A loop phenylalanine, set among polar and charged neighbors, distinguishes this site on a DUF4087 domain-containing protein from Gammaproteobacteria. The binder is an antibody Fv. All structures and binding effects described here come from computation rather than experiment.

Target sequence: MKYFVILVSCIIIFSLWPSWSDGPYEVYWIDGEKSLGYSLGEGAYIRRIESPRKMEANEKYISMYACPDDSCGFYYIDKTKDHQFAEASEFVFGPYTKAKFMELQQTMLLPKLDTE

Starting Fv: VH: DVQLQESGPSLVKPSQTLSLTCSVTGDSISSGVWSWIRKFPGNRLEYMGYVLNSRITLYNPSLKSRISITRDTSKNQYYLDLNSVTTEDTATYYCANKNFAYWGQGTLVTVSA VL: DIVLTQSPATLSVTPGNSVSLSCRASQSVGSLLHWYQQKSHESPRLLIKYASELVSGIPSRFSGSGSGTDFTLSINSVETEDFGMYFCQQVRSSLPTFGGGTKLEIK

Numbering is sequential along each chain, not by antibody convention. Each mutant is built on and compared with the reference, the best design so far. The first reference is the starting Fv, which cannot be placed reliably on the target.

The first mutant combines heavy R55→K and I56→Y in CDR-H2 with heavy F100→L in CDR-H3, none at a position with known contacts. It ranks lower and remains unplaced, leaving no structural explanation.

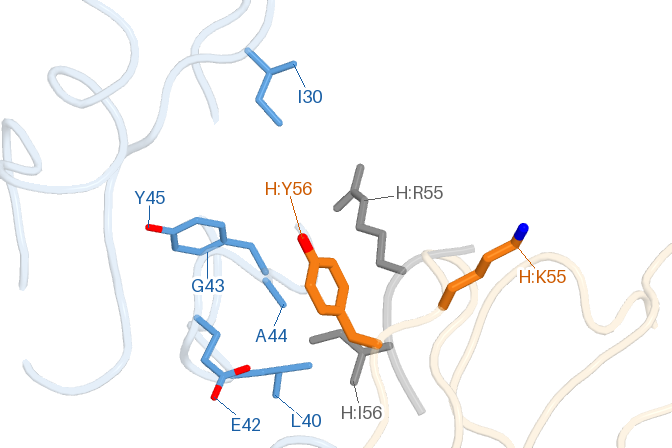
Heavy I56→Y and R55→K near target L40, E42 and A44, with old side chains gray, new ones orange and target residues blue. These views use one predicted model apiece and draw its polar contacts as dashes; the text goes by what most predictions agree on, which may be fewer bonds.

Heavy L52→Y (CDR-H2) and light Y50→V (CDR-L2) likewise alter residues without defined partners. This mutant is predicted to bind far better and becomes the reference. Heavy Y52 lies against target L40 and A44 and hydrogen-bonds to the Y45 backbone, while light V50 meets target K81 and F91. The pair may anchor both ends of the site, though their contributions cannot be separated.

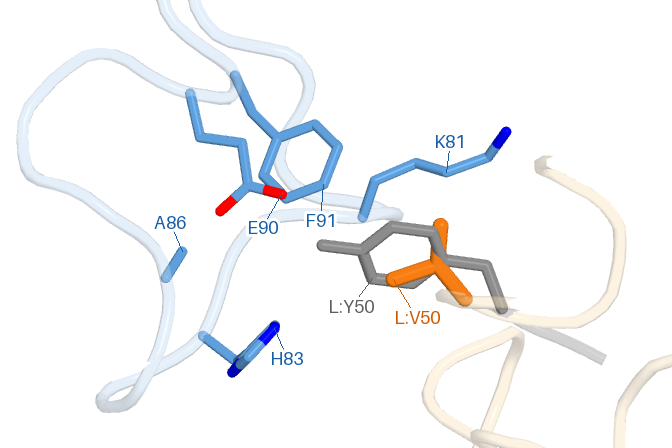
Light Y50→V beside target K81 and F91.

Heavy Y52→W replaces that tyrosine, and light H34→L (CDR-L1) changes a residue grazing target H83. The mutant underperforms badly in silico. No dependable pose emerges, possibly because tryptophan is bulkier and lacks the tyrosine hydroxyl.

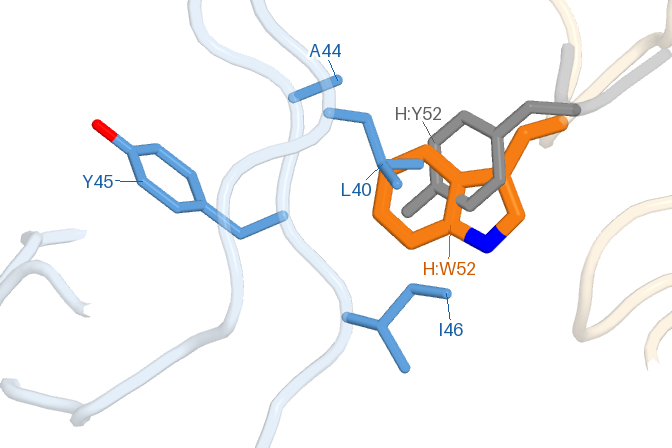
Heavy Y52→W beside target L40, A44 and Y45.

Heavy I56→F alters a contact with target E42 and A44, and heavy K98→R (CDR-H3) one with target E87. The result ranks much lower. Heavy F56 reaches target L40, and heavy R98 forms a salt bridge with target E87 but approaches target R48. Charge repulsion may contribute, as may lost contacts at heavy Y52, heavy N99 and light V50.

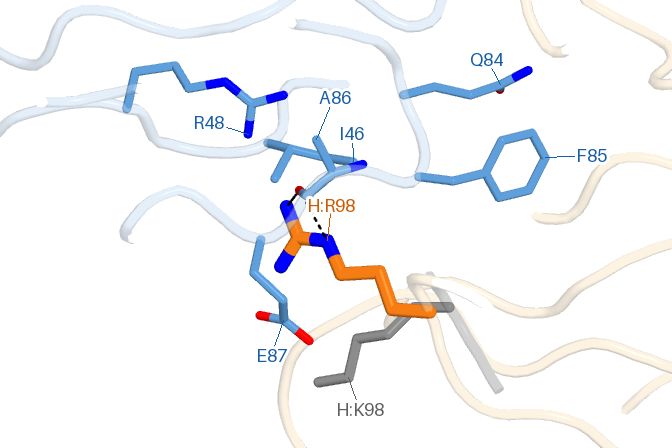
Heavy K98→R among target R48, F85 and E87.

Heavy G32→T and N97→S change residues that skim target I46 and E87, respectively, while light L32→D replaces a leucine against target K81 and H83. This is a far poorer predicted binder, with no settled placement. Aspartate may be a costly substitute for nonpolar packing, even beside a lysine.

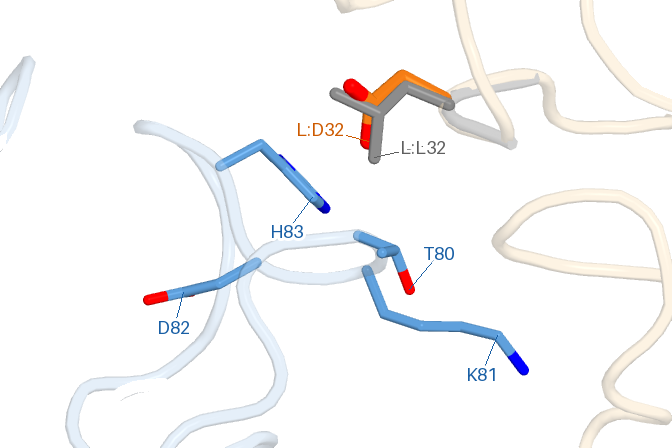
Light L32→D, overlaid on the reference pose, near target K81 and H83.

Heavy N99→Y removes a side chain hydrogen-bonded to target E87, and light S94→N (CDR-L3) changes a residue whose backbone bonds to target Q84. The pair is predicted to destabilize the complex greatly. The pose becomes uncertain, perhaps because tyrosine cannot reproduce the compact amide's bond.

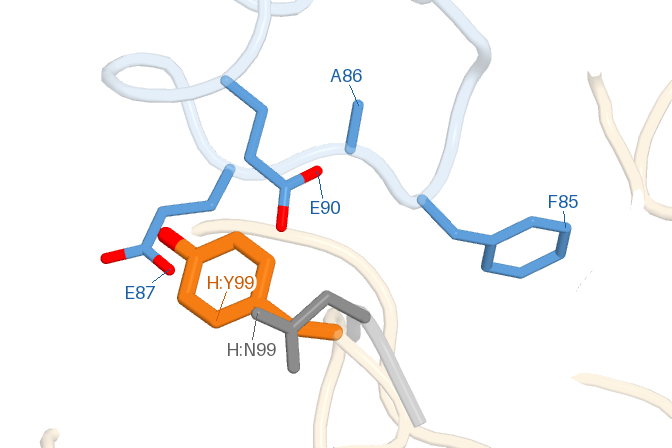
Heavy N99→Y near target E87 and E90.

Heavy S35→P and F100→L change a marginal and a close neighbor of target F85, and light L32→M alters the contact with target K81 and H83. The mutant ranks far lower and has no reliable placement. Proline could distort the heavy-chain strand, and leucine gives up aromatic packing.

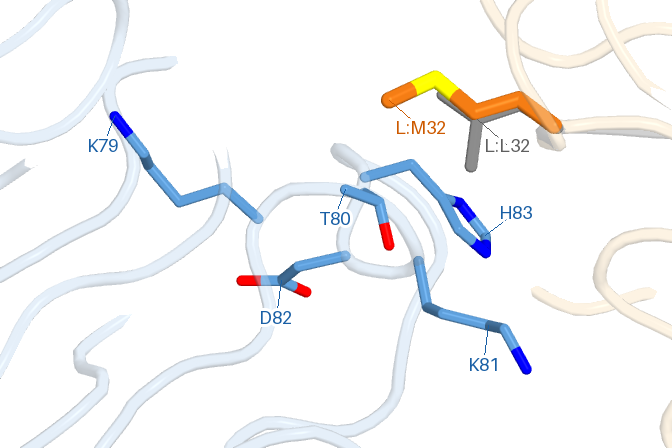
Light L32→M, overlaid on the reference pose, near target K81 and H83.

Heavy I56→N puts a polar residue at the contact with target E42 and A44, and light V50→Y restores tyrosine where valine meets target K81 and F91. Predicted binding is much worse. The pose is unresolved, consistent with the reversal of an earlier swap, although asparagine may share the responsibility.

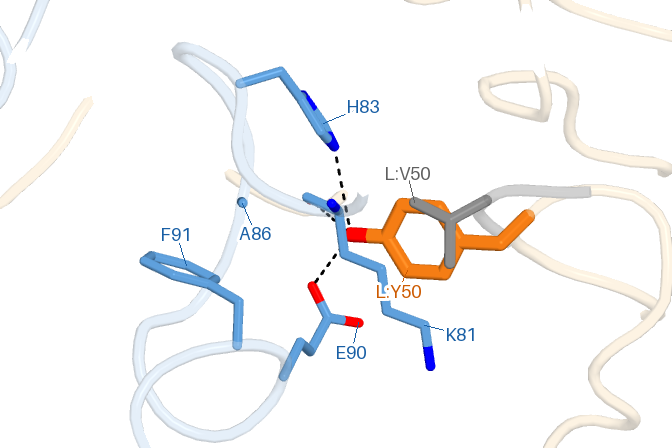
Light V50→Y near target K81 and F91.

Heavy Y50→V (CDR-H2) removes a ring that rests on target F85 and hydrogen-bonds to Q84, while light S31→H (CDR-L1) changes a faint contact with target T80. The mutant strongly underperforms in silico. Valine only brushes target F85, and histidine adds little. Heavy N99 gains contacts, but heavy Y52 loses its bond to the target backbone, suggesting that the neighboring tyrosine helps seat CDR-H2.

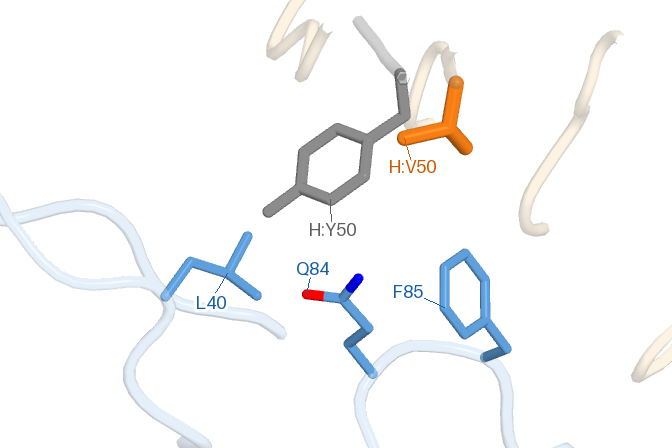
Heavy Y50→V beside target Q84 and F85.

Light E53→W (CDR-L2) gives up a salt bridge with target K81, and light V91→L (CDR-L3) enlarges a residue against target H83 and F85. The rank is essentially unchanged, and the reference stays. Leucine keeps the same partners, while tryptophan meets target F91 and F93, so aromatic packing may offset the missing charge pair.

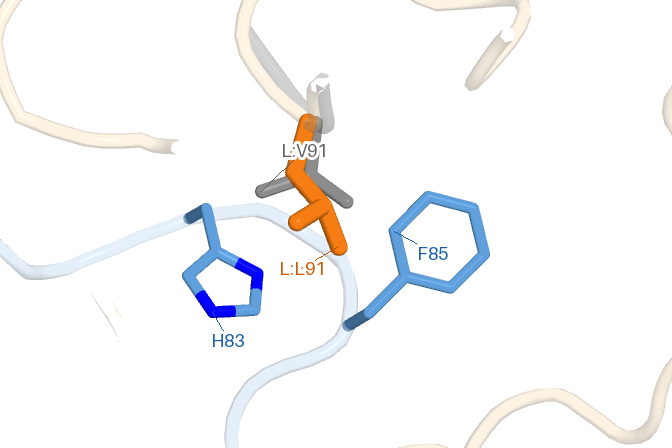
Light V91→L beside target H83 and F85.

Light V50→Y, at the contact with target K81 and F91, is now paired with light P96→V, which replaces a CDR-L3 proline against target F85. This mutant ranks much lower. Its placement is uncertain, and losing proline's rigidity may compound any cost of the tyrosine.

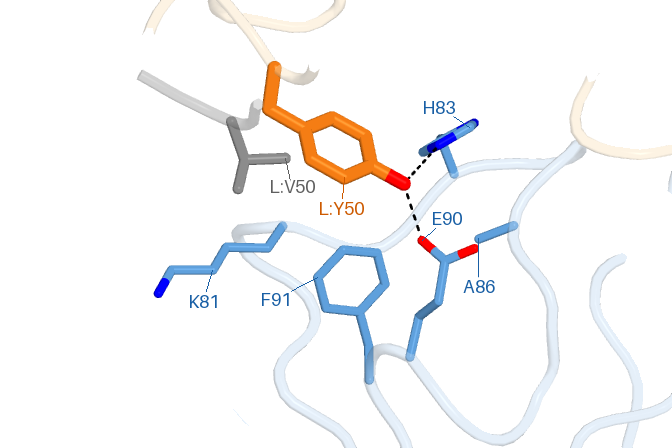
Light V50→Y near target K81, H83 and F91.

Heavy V33→L (CDR-H1) lengthens a side chain against target F85, and light S31→L replaces the serine grazing target T80. The mutant is a better predicted binder, and both swaps enter the reference. Heavy L33 retains target F85, while light L31 packs against target T80 and K81. Added nonpolar contact plausibly explains the gain.

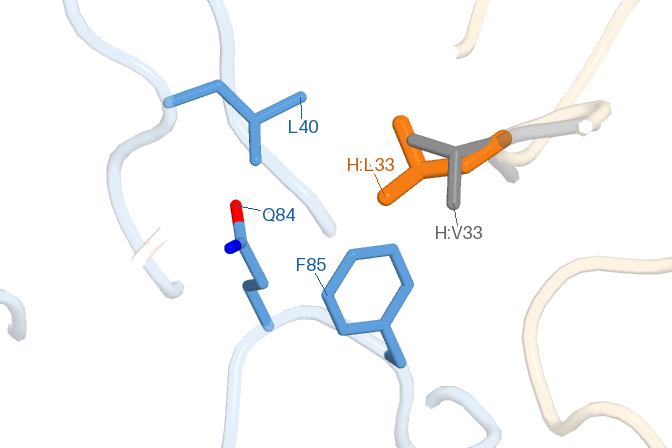
Heavy V33→L near target L40 and F85.

Heavy R55→F removes a hydrogen bond to the target E42 backbone, light E53→L removes the salt bridge with target K81, and light P96→A trims a contact with target F85. Together they are predicted to bind far worse. No clear pose remains, and the cost may be cumulative.

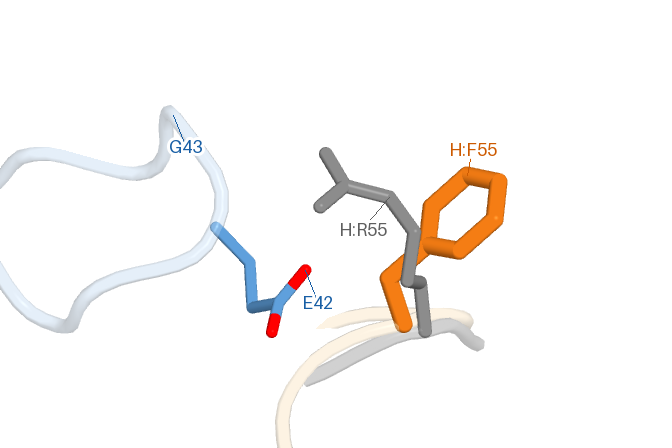
Heavy R55→F, overlaid on the reference pose, near target E42 and G43.

Heavy I56→W enlarges the residue against target E42 and A44, heavy K98→I gives up a salt bridge with target E87, and heavy A101→R changes a position without steady target contact. The mutant outperforms the reference in silico and replaces it. Heavy W56 covers target L40, G41, E42 and A44, heavy I98 lies along target F85, A86 and E87, and heavy R101 still has no stable partner. Heavy N99 gains a hydrogen bond to target E90, while heavy R55 and light S94 lose theirs. Broader packing appears to outweigh the lost polar contacts.

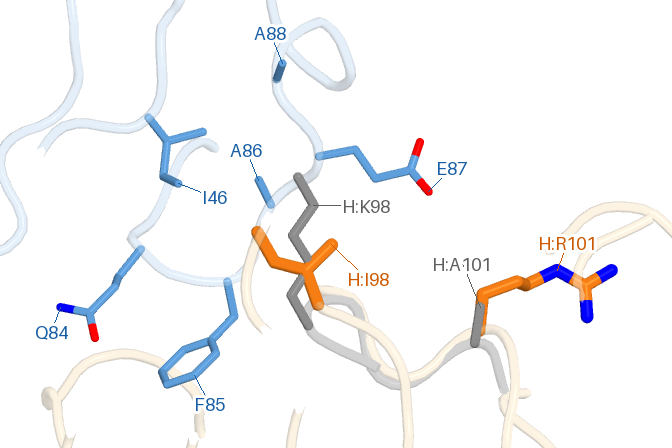
Heavy K98→I and A101→R near target F85, A86 and E87.

Heavy N99→T alters the bond to target E90, light L31→D the packing against target T80 and K81, and light V50→A that against target K81 and F91. The combination ranks far lower and cannot be placed with confidence. Both light-chain swaps remove nonpolar surface beside the lysine, which may contribute.

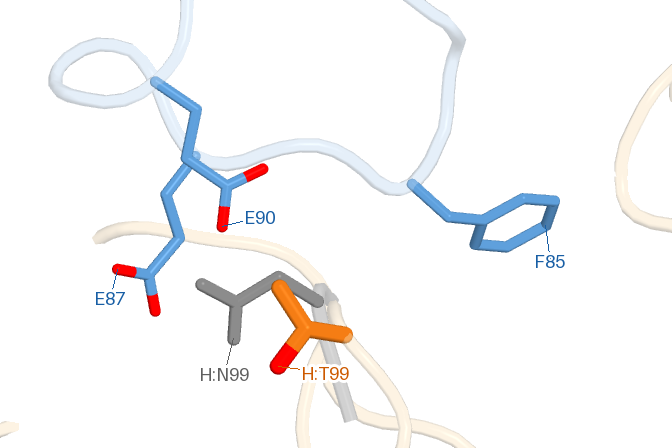
Heavy N99→T near target E87 and E90.

Heavy W56→G strips the ring covering target L40 to A44, and light E53→R reverses the charge facing target K81. A much poorer predicted binder results. Glycine scarcely reaches target A44, and arginine pairs with target E90, which loses its bond to heavy N99. The new salt bridge apparently cannot repay these losses.

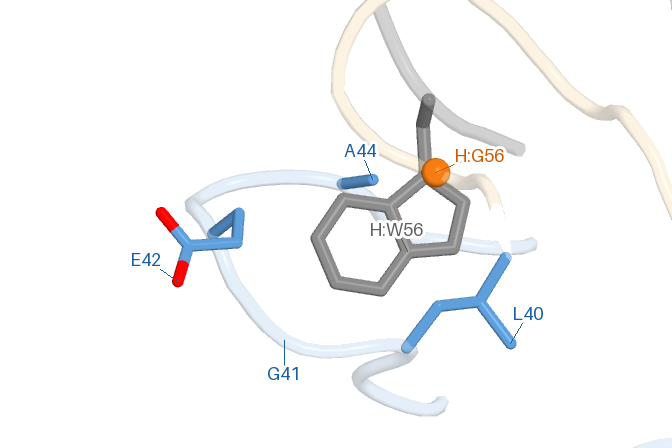
Heavy W56→G beside target L40, G41, E42 and A44.

Light V50→Y again replaces the valine against target K81 and F91, alongside light S94→V at the fringe of target Q84 and F85. The mutant underperforms by a wide margin in silico. Light V94 remains peripheral, and the tyrosine adds hydrogen bonds to target H83 and E90, but heavy I98, heavy N99 and light L31 lose contacts. Every return to this tyrosine ranks far lower, albeit always with another swap, suggesting that its bulk disturbs the surrounding fit.

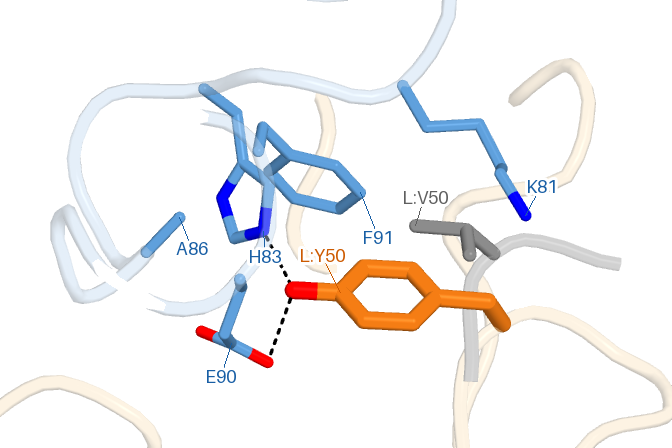
Light V50→Y among target K81, H83, E90 and F91.

Heavy N97→S changes a glancing contact with target E87, and light K49→T removes a framework salt bridge with target E90. The swaps are predicted to destabilize the complex severely. Neither new residue holds a target contact, and heavy Y52 and I98 lose some packing. The missing charge pair is a likely cause, though heavy N97 may also support CDR-H3.

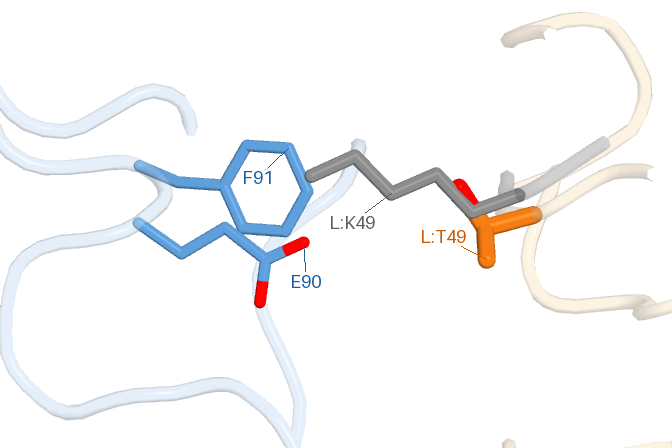
Light K49→T near target E90 and F91.

The best design overall carries heavy V33→L, L52→Y, I56→W, K98→I and A101→R with light S31→L and Y50→V. It ranks far higher than the start, and its interface is modelled with confidence.

Final Fv: VH: DVQLQESGPSLVKPSQTLSLTCSVTGDSISSGLWSWIRKFPGNRLEYMGYVYNSRWTLYNPSLKSRISITRDTSKNQYYLDLNSVTTEDTATYYCANINFRYWGQGTLVTVSA VL: DIVLTQSPATLSVTPGNSVSLSCRASQSVGLLLHWYQQKSHESPRLLIKVASELVSGIPSRFSGSGSGTDFTLSINSVETEDFGMYFCQQVRSSLPTFGGGTKLEIK

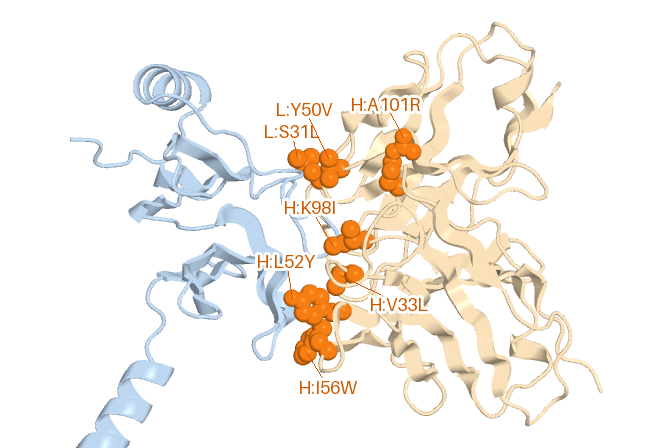
The final complex, with the target pale blue, the Fv pale orange and side chains that differ from the start shown as orange spheres.

The predictions favor enclosing target F85 with aromatic heavy Y50 and F100 and aliphatic heavy L33, heavy I98, light V91 and light P96. The target surface from L40 to I46 suits heavy W56 for broad coverage and heavy Y52 for packing and a backbone hydrogen bond. Target K81 suits aliphatic residues at light 31, 32 and 50, with light E53 as a charge partner that may be replaceable by an aromatic reaching target F91. Polar recognition comes from heavy Y50 at target Q84 and from heavy N99 and light K49 at target E90.

Because the swaps come in groups, single-position preferences remain inferences. The predictions disfavor tyrosine at light 50, aspartate at light 31 or 32, arginine at heavy 98 near target R48, and smaller side chains at heavy 50, 56 or 100. They also caution against adding hydrogen bonds or salt bridges at the expense of the surrounding packing.